# Designing a minibinder against an NLP/P60 protein

The target is an NLP/P60 protein from Streptosporangiaceae.

Target sequence: MPRQREPGPSEGRKSGSPARPLGIQRRLTPGRTAAAAALRQLGTPYVWGGGSGRGPTRGGFDCSGLALHAWSKAGVRLTHYTGSQFRQGRRVPFSQLRAGDLVFFGGGSGDPTHVGVYLEDGTMVHAPKTGDVVRTVDFAGSSYYRARYRGAVRPSTR

Starting binder sequence: MKFEVTDEMFEELKKIVEDTGGDYSKMAFAFGEYAKETYGLNEEESQPAFHPLYSRYLKWKAANQ

Modelled complex:
């Protein structure tokens, strides 16, 4: 017969209430909430203009749509445009990056043309371009991204 | 950027923003169709043009409030 019951790691015991899983202490920060939300979108197609607070639109996300989606789960409303997002929080030096911080690239002296959601260790999750999917990249180790880096913003209502 | 934006494209972007009510997804789609139909550009080529045009639009709108 077909597939067996999945091994249920933790399972029926949460029937008492929708309790938080053990080991989730780090999701209390808005940035970690946003980073987790972005990571849940790994593999979702890139779609120019795609993304909303509720999830993908027209089947996917663009870079700022992913950022907007991620931060909506932390209760922060971002504008669907990299140039606006570049101004929707305080500047964060590279040495102080934390999960969820928005990292920006490109555009010369104008508005940035690309944004990702910072994770850790010089890595971000982003929706890179048409034909690709939401994925992680070591932008700090990439000469392409280093050459185009415009800085970071920590979205916040406080 | 190999592709230079023009005043004609800016005027069209202004129309697109008005016609879509400023909805970013609708603007992106409409501009992509305009760029494809008028200049033969695919998405990879038209996206770099959209950002400087939209940045210019936002500055223009602020100055003409």
């Amino acid at each position: 017969m077909p597939r067996q019951r999945e091994p249920g790691p933790s399972e029926g015991r949460k029937s008492g209430s929708p309790a938080r899983p053990l080991g989730i202490q780090r999701r209390l920060t808005p940035g970690r909430t946003a980073a987790a939300a972005a990571l849940r979108q790994l593999g979702t197609p890139y779609v120019w203009g795609g993304g909303s607070g509720r999830g993908p639109t027209r089947g996917g996300f663009d870079c700022s749509g992913l950022a907007l989606h991620a931060w909506s789960k932390a209760g922060v409303r971002l504008t669907h445009y990299t140039g606006s997002q570049f101004r929707q929080g305080r500047r964060v030096p590279f040495s102080q990056l934390r999960a969820g911080d928005l990292v920006f690239f490109g555009g010369g002296s104008g508005d940035p043309t690309h944004v990702g959601v910072y994770l850790e260790d010089g890595t971000m999750v982003h929706a890179p371009k048409t034909g690709d999917v939401v994925r992680t990249v070591d932008f700090a180790g990439s000469s392409y991204y280093r050459a185009r880096y415009r800085g970071a913003v920590r979205p916040s209502t406080r | 950027m190999k592709f230079e934006v023009t005043d004609e494209m800016f005027e069209e972007l202004k129309k697109i923003v008005e016609d879509t009510g400023g909805d970013y997804s609708k603007m992106a789609f409409a501009f992509g169709e305009y760029a494809k139909e008028t200049y033969g550009l695919n998405e990879e080529e038209s996206q770099p043009a959209f950002h400087p045009l939209y940045s210019r639009y936002l500055k223009w709108k602020a100055a003409n409030q």

Every structure and binding outcome here comes from computation rather than experiment.

## The aromatic surfaces of target Tyr81 and Trp48

Step 1 compares p.Phe29Met/p.Tyr54Ile with the parent, meaning the best design so far, and the computed result is negative for binding. In the parent, binder Tyr54 on helix 3 rests against target Tyr81, while binder Phe29 on helix 2 grazes target Arg58. Isoleucine may be a poor substitute for a broad aromatic face, but the variant cannot be placed reliably, and neither mutation is tested alone.

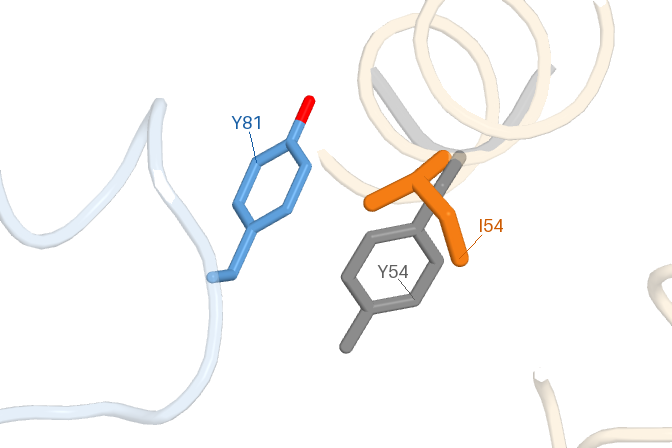
Binder p.Tyr54Ile is overlaid on the parent's pose near target Tyr81, with the old side chain gray, the new one orange and the target blue. Only one of the repeated predictions is pictured each time, with dashes for its possible hydrogen bonds; only those that persist from model to model count as bonds in the text.

In step 2, the p.Tyr24Ser/p.Gln47Val variant is predicted to be impaired in binding. Binder Tyr24 lies against target Gly49, His80 and Tyr81, and binder Gln47 touches target Trp48 and hydrogen-bonds to target Tyr46. The new contacts are uncertain, but serine offers much less surface, and a valine side chain cannot hydrogen-bond.

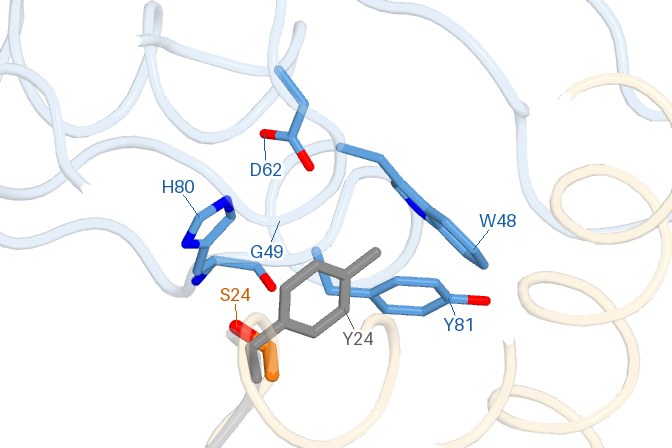
Binder p.Tyr24Ser is overlaid on the parent's pose near target Gly49, His80 and Tyr81.

In step 3, the p.Tyr24Phe/p.Ala28Met variant shows poorer predicted binding. Binder position 24 keeps its ring but loses its hydroxyl, and the small binder Ala28, which sits against target Trp48, becomes much longer. Crowding is a plausible cause, though without a dependable model the missing hydroxyl remains a candidate too.

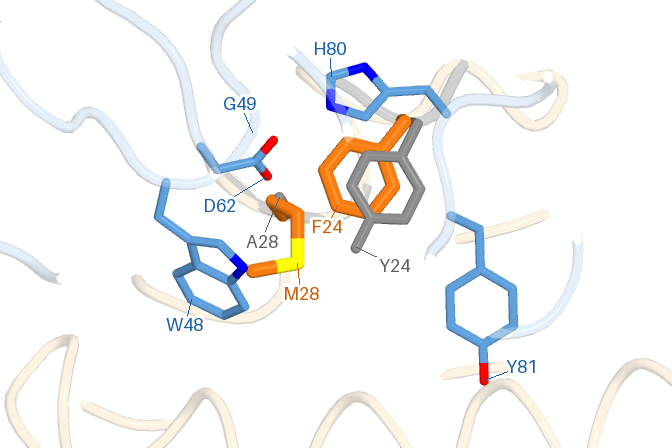
Binder p.Tyr24Phe/p.Ala28Met is overlaid on the parent's pose near target Trp48, His80 and Tyr81.

With p.Phe29Glu/p.Gln47Lys in step 4, the complex is expected to stay about as strong as before, and the parent is retained. Glutamate could suit the nearby target Arg58, while lysine replaces the binder amide that bonds to target Tyr46. The variant's placement is unresolved, so two harmless mutations cannot be told from two that cancel.

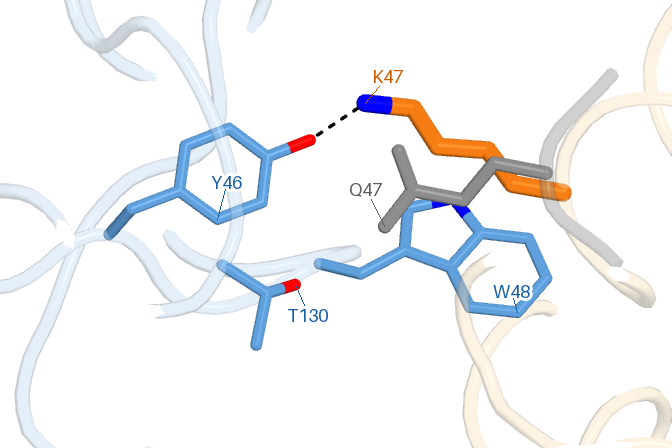
Binder p.Gln47Lys is shown with target Tyr46, Trp48 and Thr130.

In step 5, the p.Tyr24Lys/p.Phe29Tyr variant is predicted to engage the target less strongly than the parent does. A flexible, charged chain replaces the binder ring beside target His80 and Tyr81, whereas binder position 29 merely gains a hydroxyl. The lost ring seems the likelier cause, although no reliable structure confirms this.

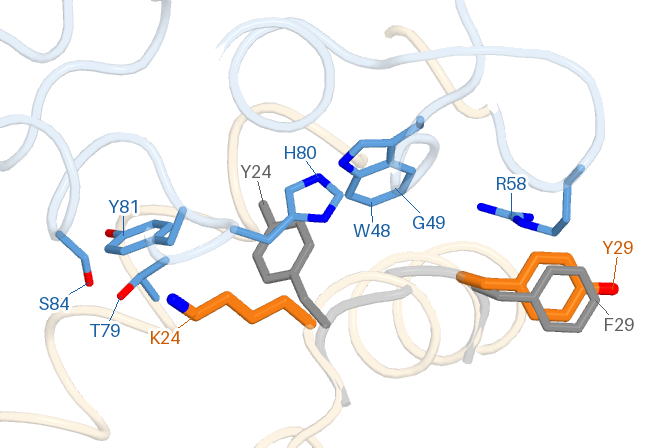
Binder p.Tyr24Lys/p.Phe29Tyr is overlaid on the parent's pose near target Arg58, His80 and Tyr81.

Step 6 sets p.Phe29Met/p.Phe50Ile against the parent, and the computed effect on binding is negative. Binder Phe50 leans on target Trp48, and branched isoleucine may cover that flat ring less well. The new geometry is uncertain, however, and p.Phe29Met also appears in the unfavorable step 1, so it may share the blame.

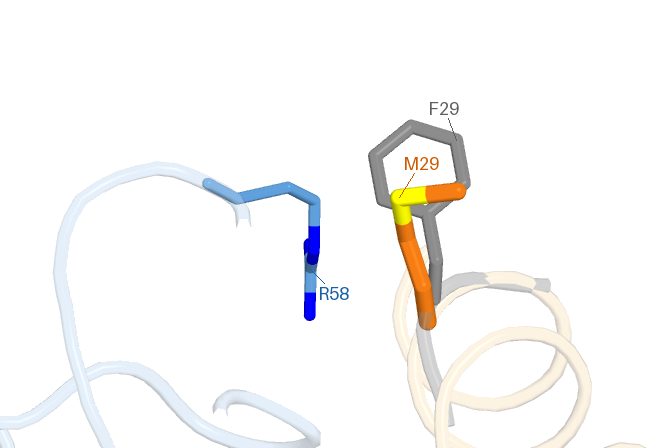
Binder p.Phe29Met is overlaid on the parent's pose near target Arg58.

## Helix 3 beside target Trp48 and Thr130

In step 7, predicted binding of the p.Glu4Lys/p.Ser46Ala variant is improved, and it becomes the parent. Binder Ser46 only brushes target Trp48, but Ala46 settles against it, and binder Gln47 gains a hydrogen bond to target Thr130. Alanine favors helices and offers the ring a nonpolar methyl group, which may explain the gain. Binder position 4, in a loop, has no lasting target contact before or after, though its contribution cannot be excluded.

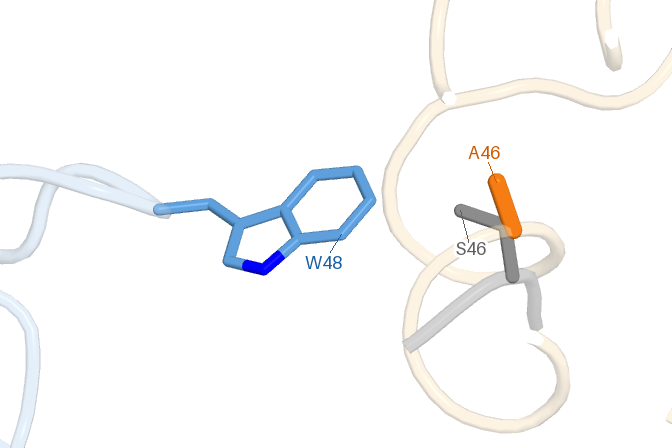
Binder p.Ser46Ala is shown with target Trp48.

In step 8, the p.Glu43Phe/p.Gln47Met variant shows much poorer predicted binding. In the parent, binder Glu43 and Gln47 both touch target Trp48 and hydrogen-bond to target Thr130, with Gln47 also bonding to target Tyr46. The nonpolar replacements yield no trustworthy pose and may be ill suited to this partly polar patch.

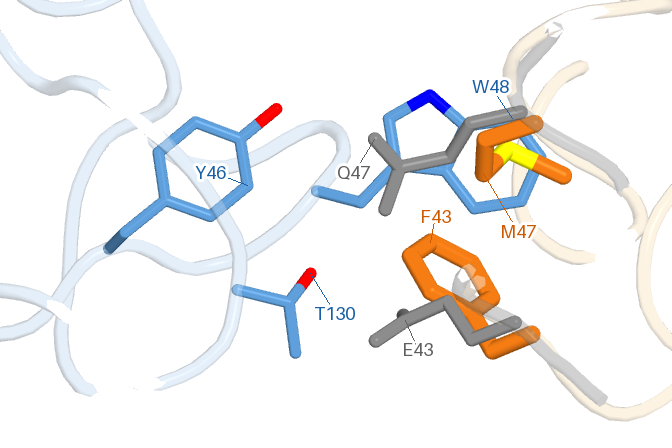
Binder p.Glu43Phe/p.Gln47Met is overlaid on the parent's pose near target Tyr46, Trp48 and Thr130.

Owing to p.Glu44Ala/p.Phe50Arg in step 9, the complex is predicted to weaken greatly. Binder Glu44 only skims target Thr130, so suspicion falls mainly on the loss of binder Phe50 from target Trp48. Arginine can stack on tryptophan, but its charge is costly to bury, and where it would lie here is unknown.

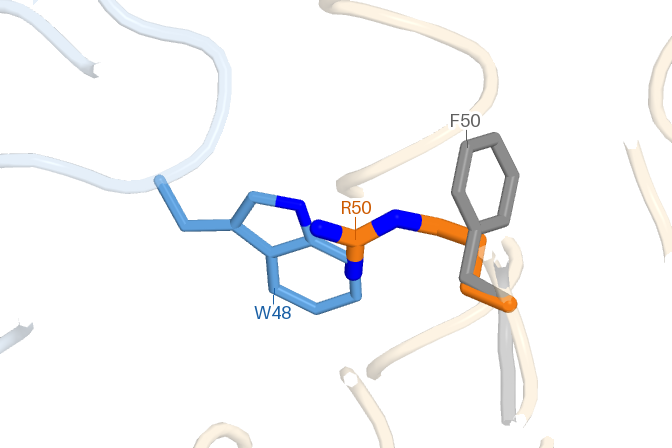
Binder p.Phe50Arg is overlaid on the parent's pose near target Trp48.

In step 10, the p.Ala46Gln/p.Gln47Lys variant is predicted to engage the target far more strongly than the parent does, and both mutations are carried forward. Both binder positions still contact target Trp48, but Lys47 lacks the glutamine's hydrogen bonds to target Tyr46 and Thr130, and binder Glu43 loses its contact with target Trp48.

The gains appear elsewhere: binder Tyr24 now hydrogen-bonds to target Trp48, and binder His51 to the backbone of target Asp111 and Pro112. This suggests that the binder seats itself differently, a reminder that mutations can act through residues they leave unchanged.

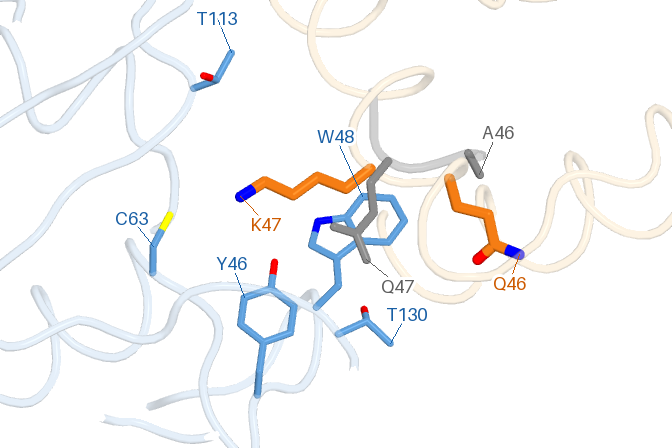
Binder p.Ala46Gln/p.Gln47Lys is shown with target Tyr46, Trp48, Thr113 and Thr130.

## Helices 2 and 3 around target Trp48

Step 11 compares p.Ala28Lys/p.Tyr54Glu with the new parent, and the computed result is strongly negative for binding. Charged side chains replace binder Ala28 against target Trp48 and binder Tyr54 against target Tyr81. No clear arrangement emerges, but crowding at the first site or lost aromatic contact at the second could account for the drop.

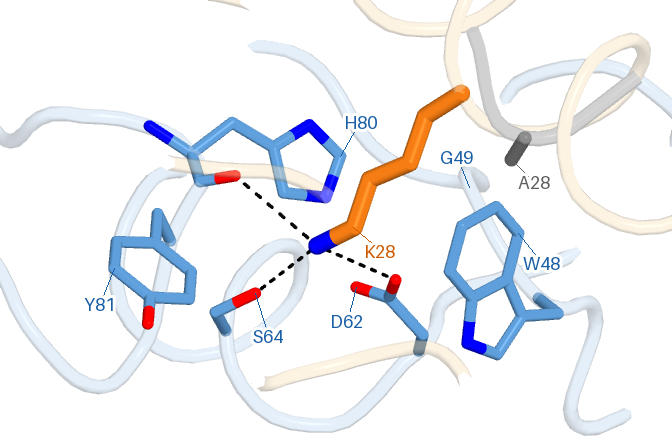
Binder p.Ala28Lys is shown with target Trp48, Asp62, His80 and Tyr81.

In step 12, the p.Glu33Lys/p.Lys47Gln variant is improved in predicted binding and becomes the parent. Binder position 33 makes no steady target contact in either form, and binder Gln47 touches target Trp48 as lysine did, without regaining its earlier hydrogen bonds. The contacts do not explain this gain. Still, Lys47 is evidently dispensable here, which points toward binder Gln46 as the useful mutation of step 10 without proving it.

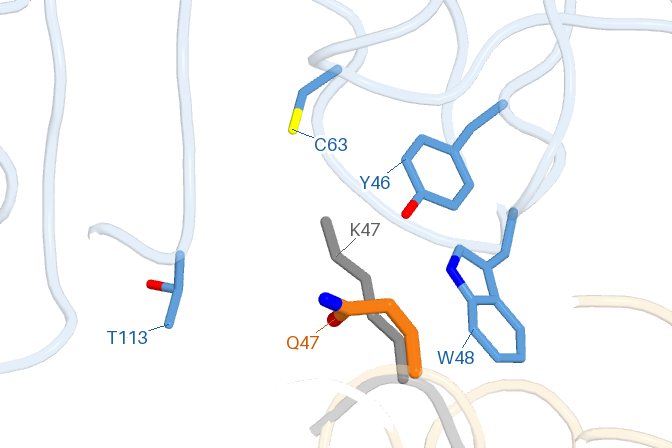
Binder p.Lys47Gln is shown with target Tyr46, Trp48, Cys63 and Thr113.

In step 13, the p.Tyr24Thr/p.Gly32Leu variant shows far poorer predicted binding. Threonine is probably too short to reproduce both the hydrogen bond of binder Tyr24 to target Trp48 and its fit against target Gly49, His80 and Tyr81. Leucine also adds bulk where binder Gly32 just reaches target Trp48. The resulting contacts cannot be assigned.

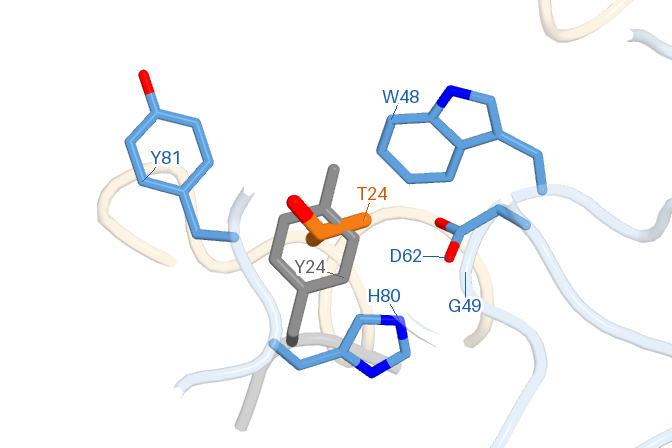
Binder p.Tyr24Thr is shown with target Trp48, Gly49, His80 and Tyr81.

Owing to p.Ala28Met/p.Gln47Lys in step 14, the modelled complex weakens sharply. Both original binder residues touch target Trp48, and the variant has no settled pose. Because Lys47 is tolerated in steps 4 and 10, while every variant that enlarges Ala28 fares worse, a lack of room at binder position 28 is the likelier explanation.

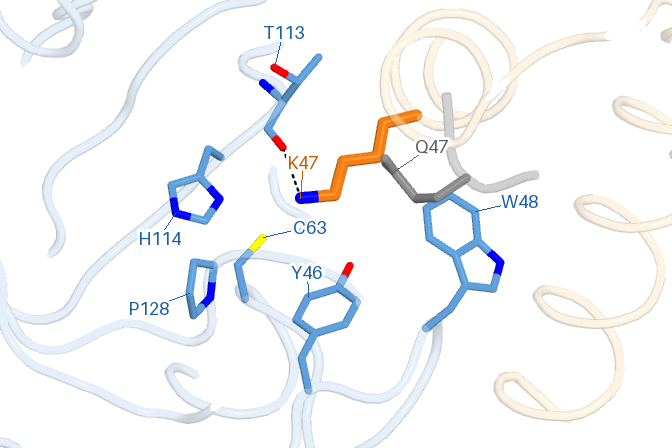
Binder p.Gln47Lys is shown with target Tyr46, Trp48, Thr113 and His114.

## Polar contacts near target Asp111, Gly49 and Thr130

In step 15, the p.Gln47Phe/p.His51Met variant is expected to engage the target far less strongly than the parent does. Binder His51 nestles against target Tyr81, Asp111 and Thr113 and hydrogen-bonds to the backbone of target Asp111 and Pro112. Methionine lacks histidine's polar ring nitrogens, and phenylalanine at binder position 47 may crowd target Trp48. With the pose in doubt, either could be responsible.

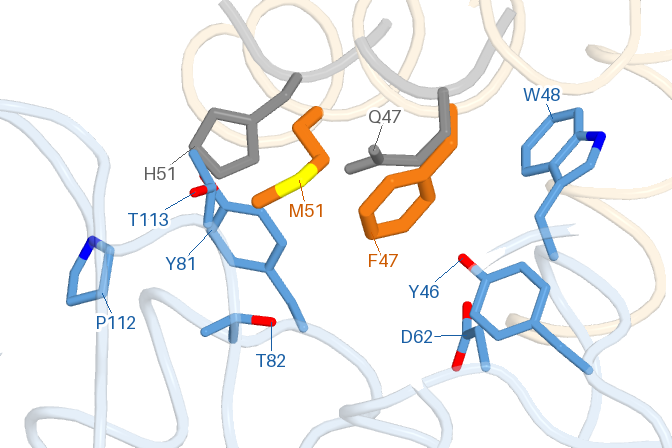
Binder p.Gln47Phe/p.His51Met is shown with target Trp48, Tyr81, Pro112 and Thr113.

Step 16 sets p.Tyr24Gln/p.Glu44Thr against the parent, and the computed effect on binding is strongly negative. Glutamine can hydrogen-bond but lacks the ring of binder Tyr24, suggesting that polarity alone is insufficient there. Binder Glu44 now rests against target Thr130, so shortening it may also matter; the new contacts are too uncertain to decide.

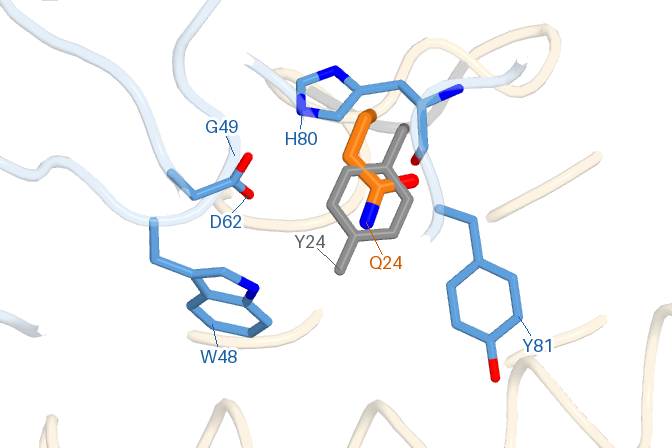
Binder p.Tyr24Gln is shown with target Trp48, Gly49, His80 and Tyr81.

In step 17, predicted binding of the p.Ser25Asp/p.Tyr54Ile variant is severely impaired. Binder Ser25 hydrogen-bonds to the backbone of target Gly49, and a charged aspartate cannot donate a bond as a hydroxyl can. As in step 1, isoleucine removes a binder ring from target Tyr81. Both losses are plausible causes, though the variant cannot be positioned with confidence.

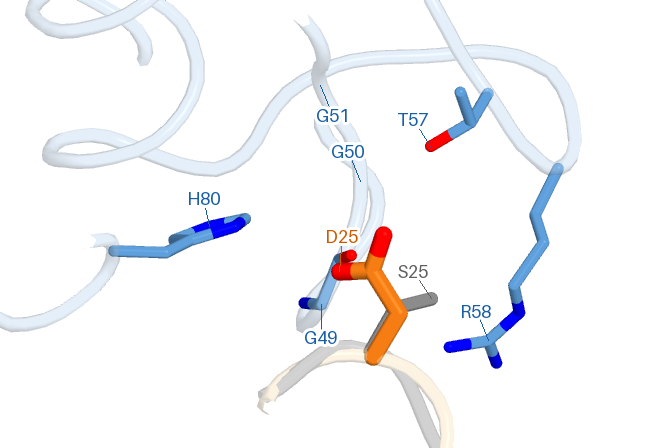
Binder p.Ser25Asp is overlaid on the parent's pose near target Gly49, Arg58 and His80.

In step 18, the p.Glu44Ser/p.Phe50Val variant shows much poorer predicted binding. Shorter side chains replace binder Glu44 beside target Thr130 and binder Phe50 beside target Trp48. No reliable model shows the consequences, but the result agrees with steps 6 and 9 in suggesting that the Phe50 ring matters.

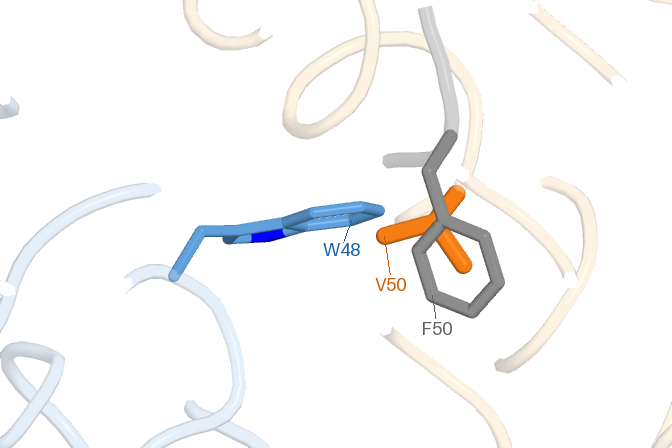
Binder p.Phe50Val is shown with target Trp48.

## The whole interface

The best design is the parent established in step 12. It differs from the start by p.Glu4Lys/p.Glu33Lys/p.Ser46Gln, is predicted to bind far better, and has a confidently modelled interface.

Final binder sequence: MKFKVTDEMFEELKKIVEDTGGDYSKMAFAFGKYAKETYGLNEEEQQPAFHPLYSRYLKWKAANQ

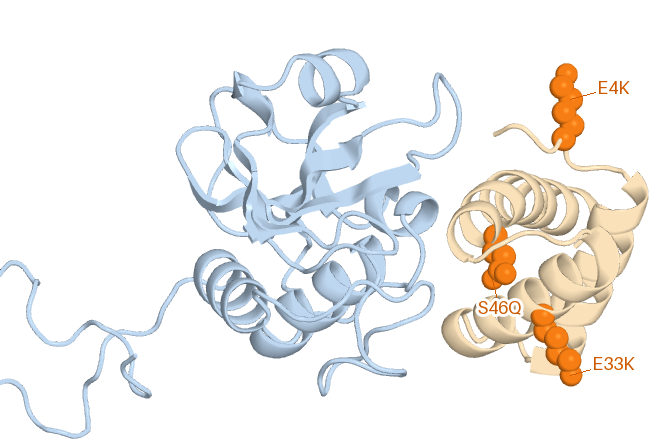
The final complex is shown with the target pale blue, the binder pale orange and the side chains that differ from the start as orange spheres.

The predictions favor a binder that surrounds target Trp48 and Tyr81. Binder Ala28, Phe31, Gln46, Gln47 and Phe50 enclose the tryptophan, with an apparent preference for a small residue at 28, glutamine at 46, glutamine or lysine at 47 and an aromatic ring at 50. Binder Tyr24, His51, Tyr54 and Leu58 supply rings and nonpolar surface around the target tyrosine.

Hydrogen bonds complete the favored interface: binder Tyr24 to target Trp48, binder Ser25 to the backbone of target Gly49, binder His51 to the backbone of target Asp111 and Pro112, and binder Ser55 to target Asp111. Binder Phe29 and Glu44 add contacts with target Arg58 and Thr130, respectively.

Since the mutations come in pairs, each single-position preference is an inference. With that caution, the predictions argue against enlarging binder Ala28, making position 47 nonpolar, replacing Tyr24, removing the rings at 50 and 54, or giving up the hydrogen-bonding side chains of Ser25 and His51.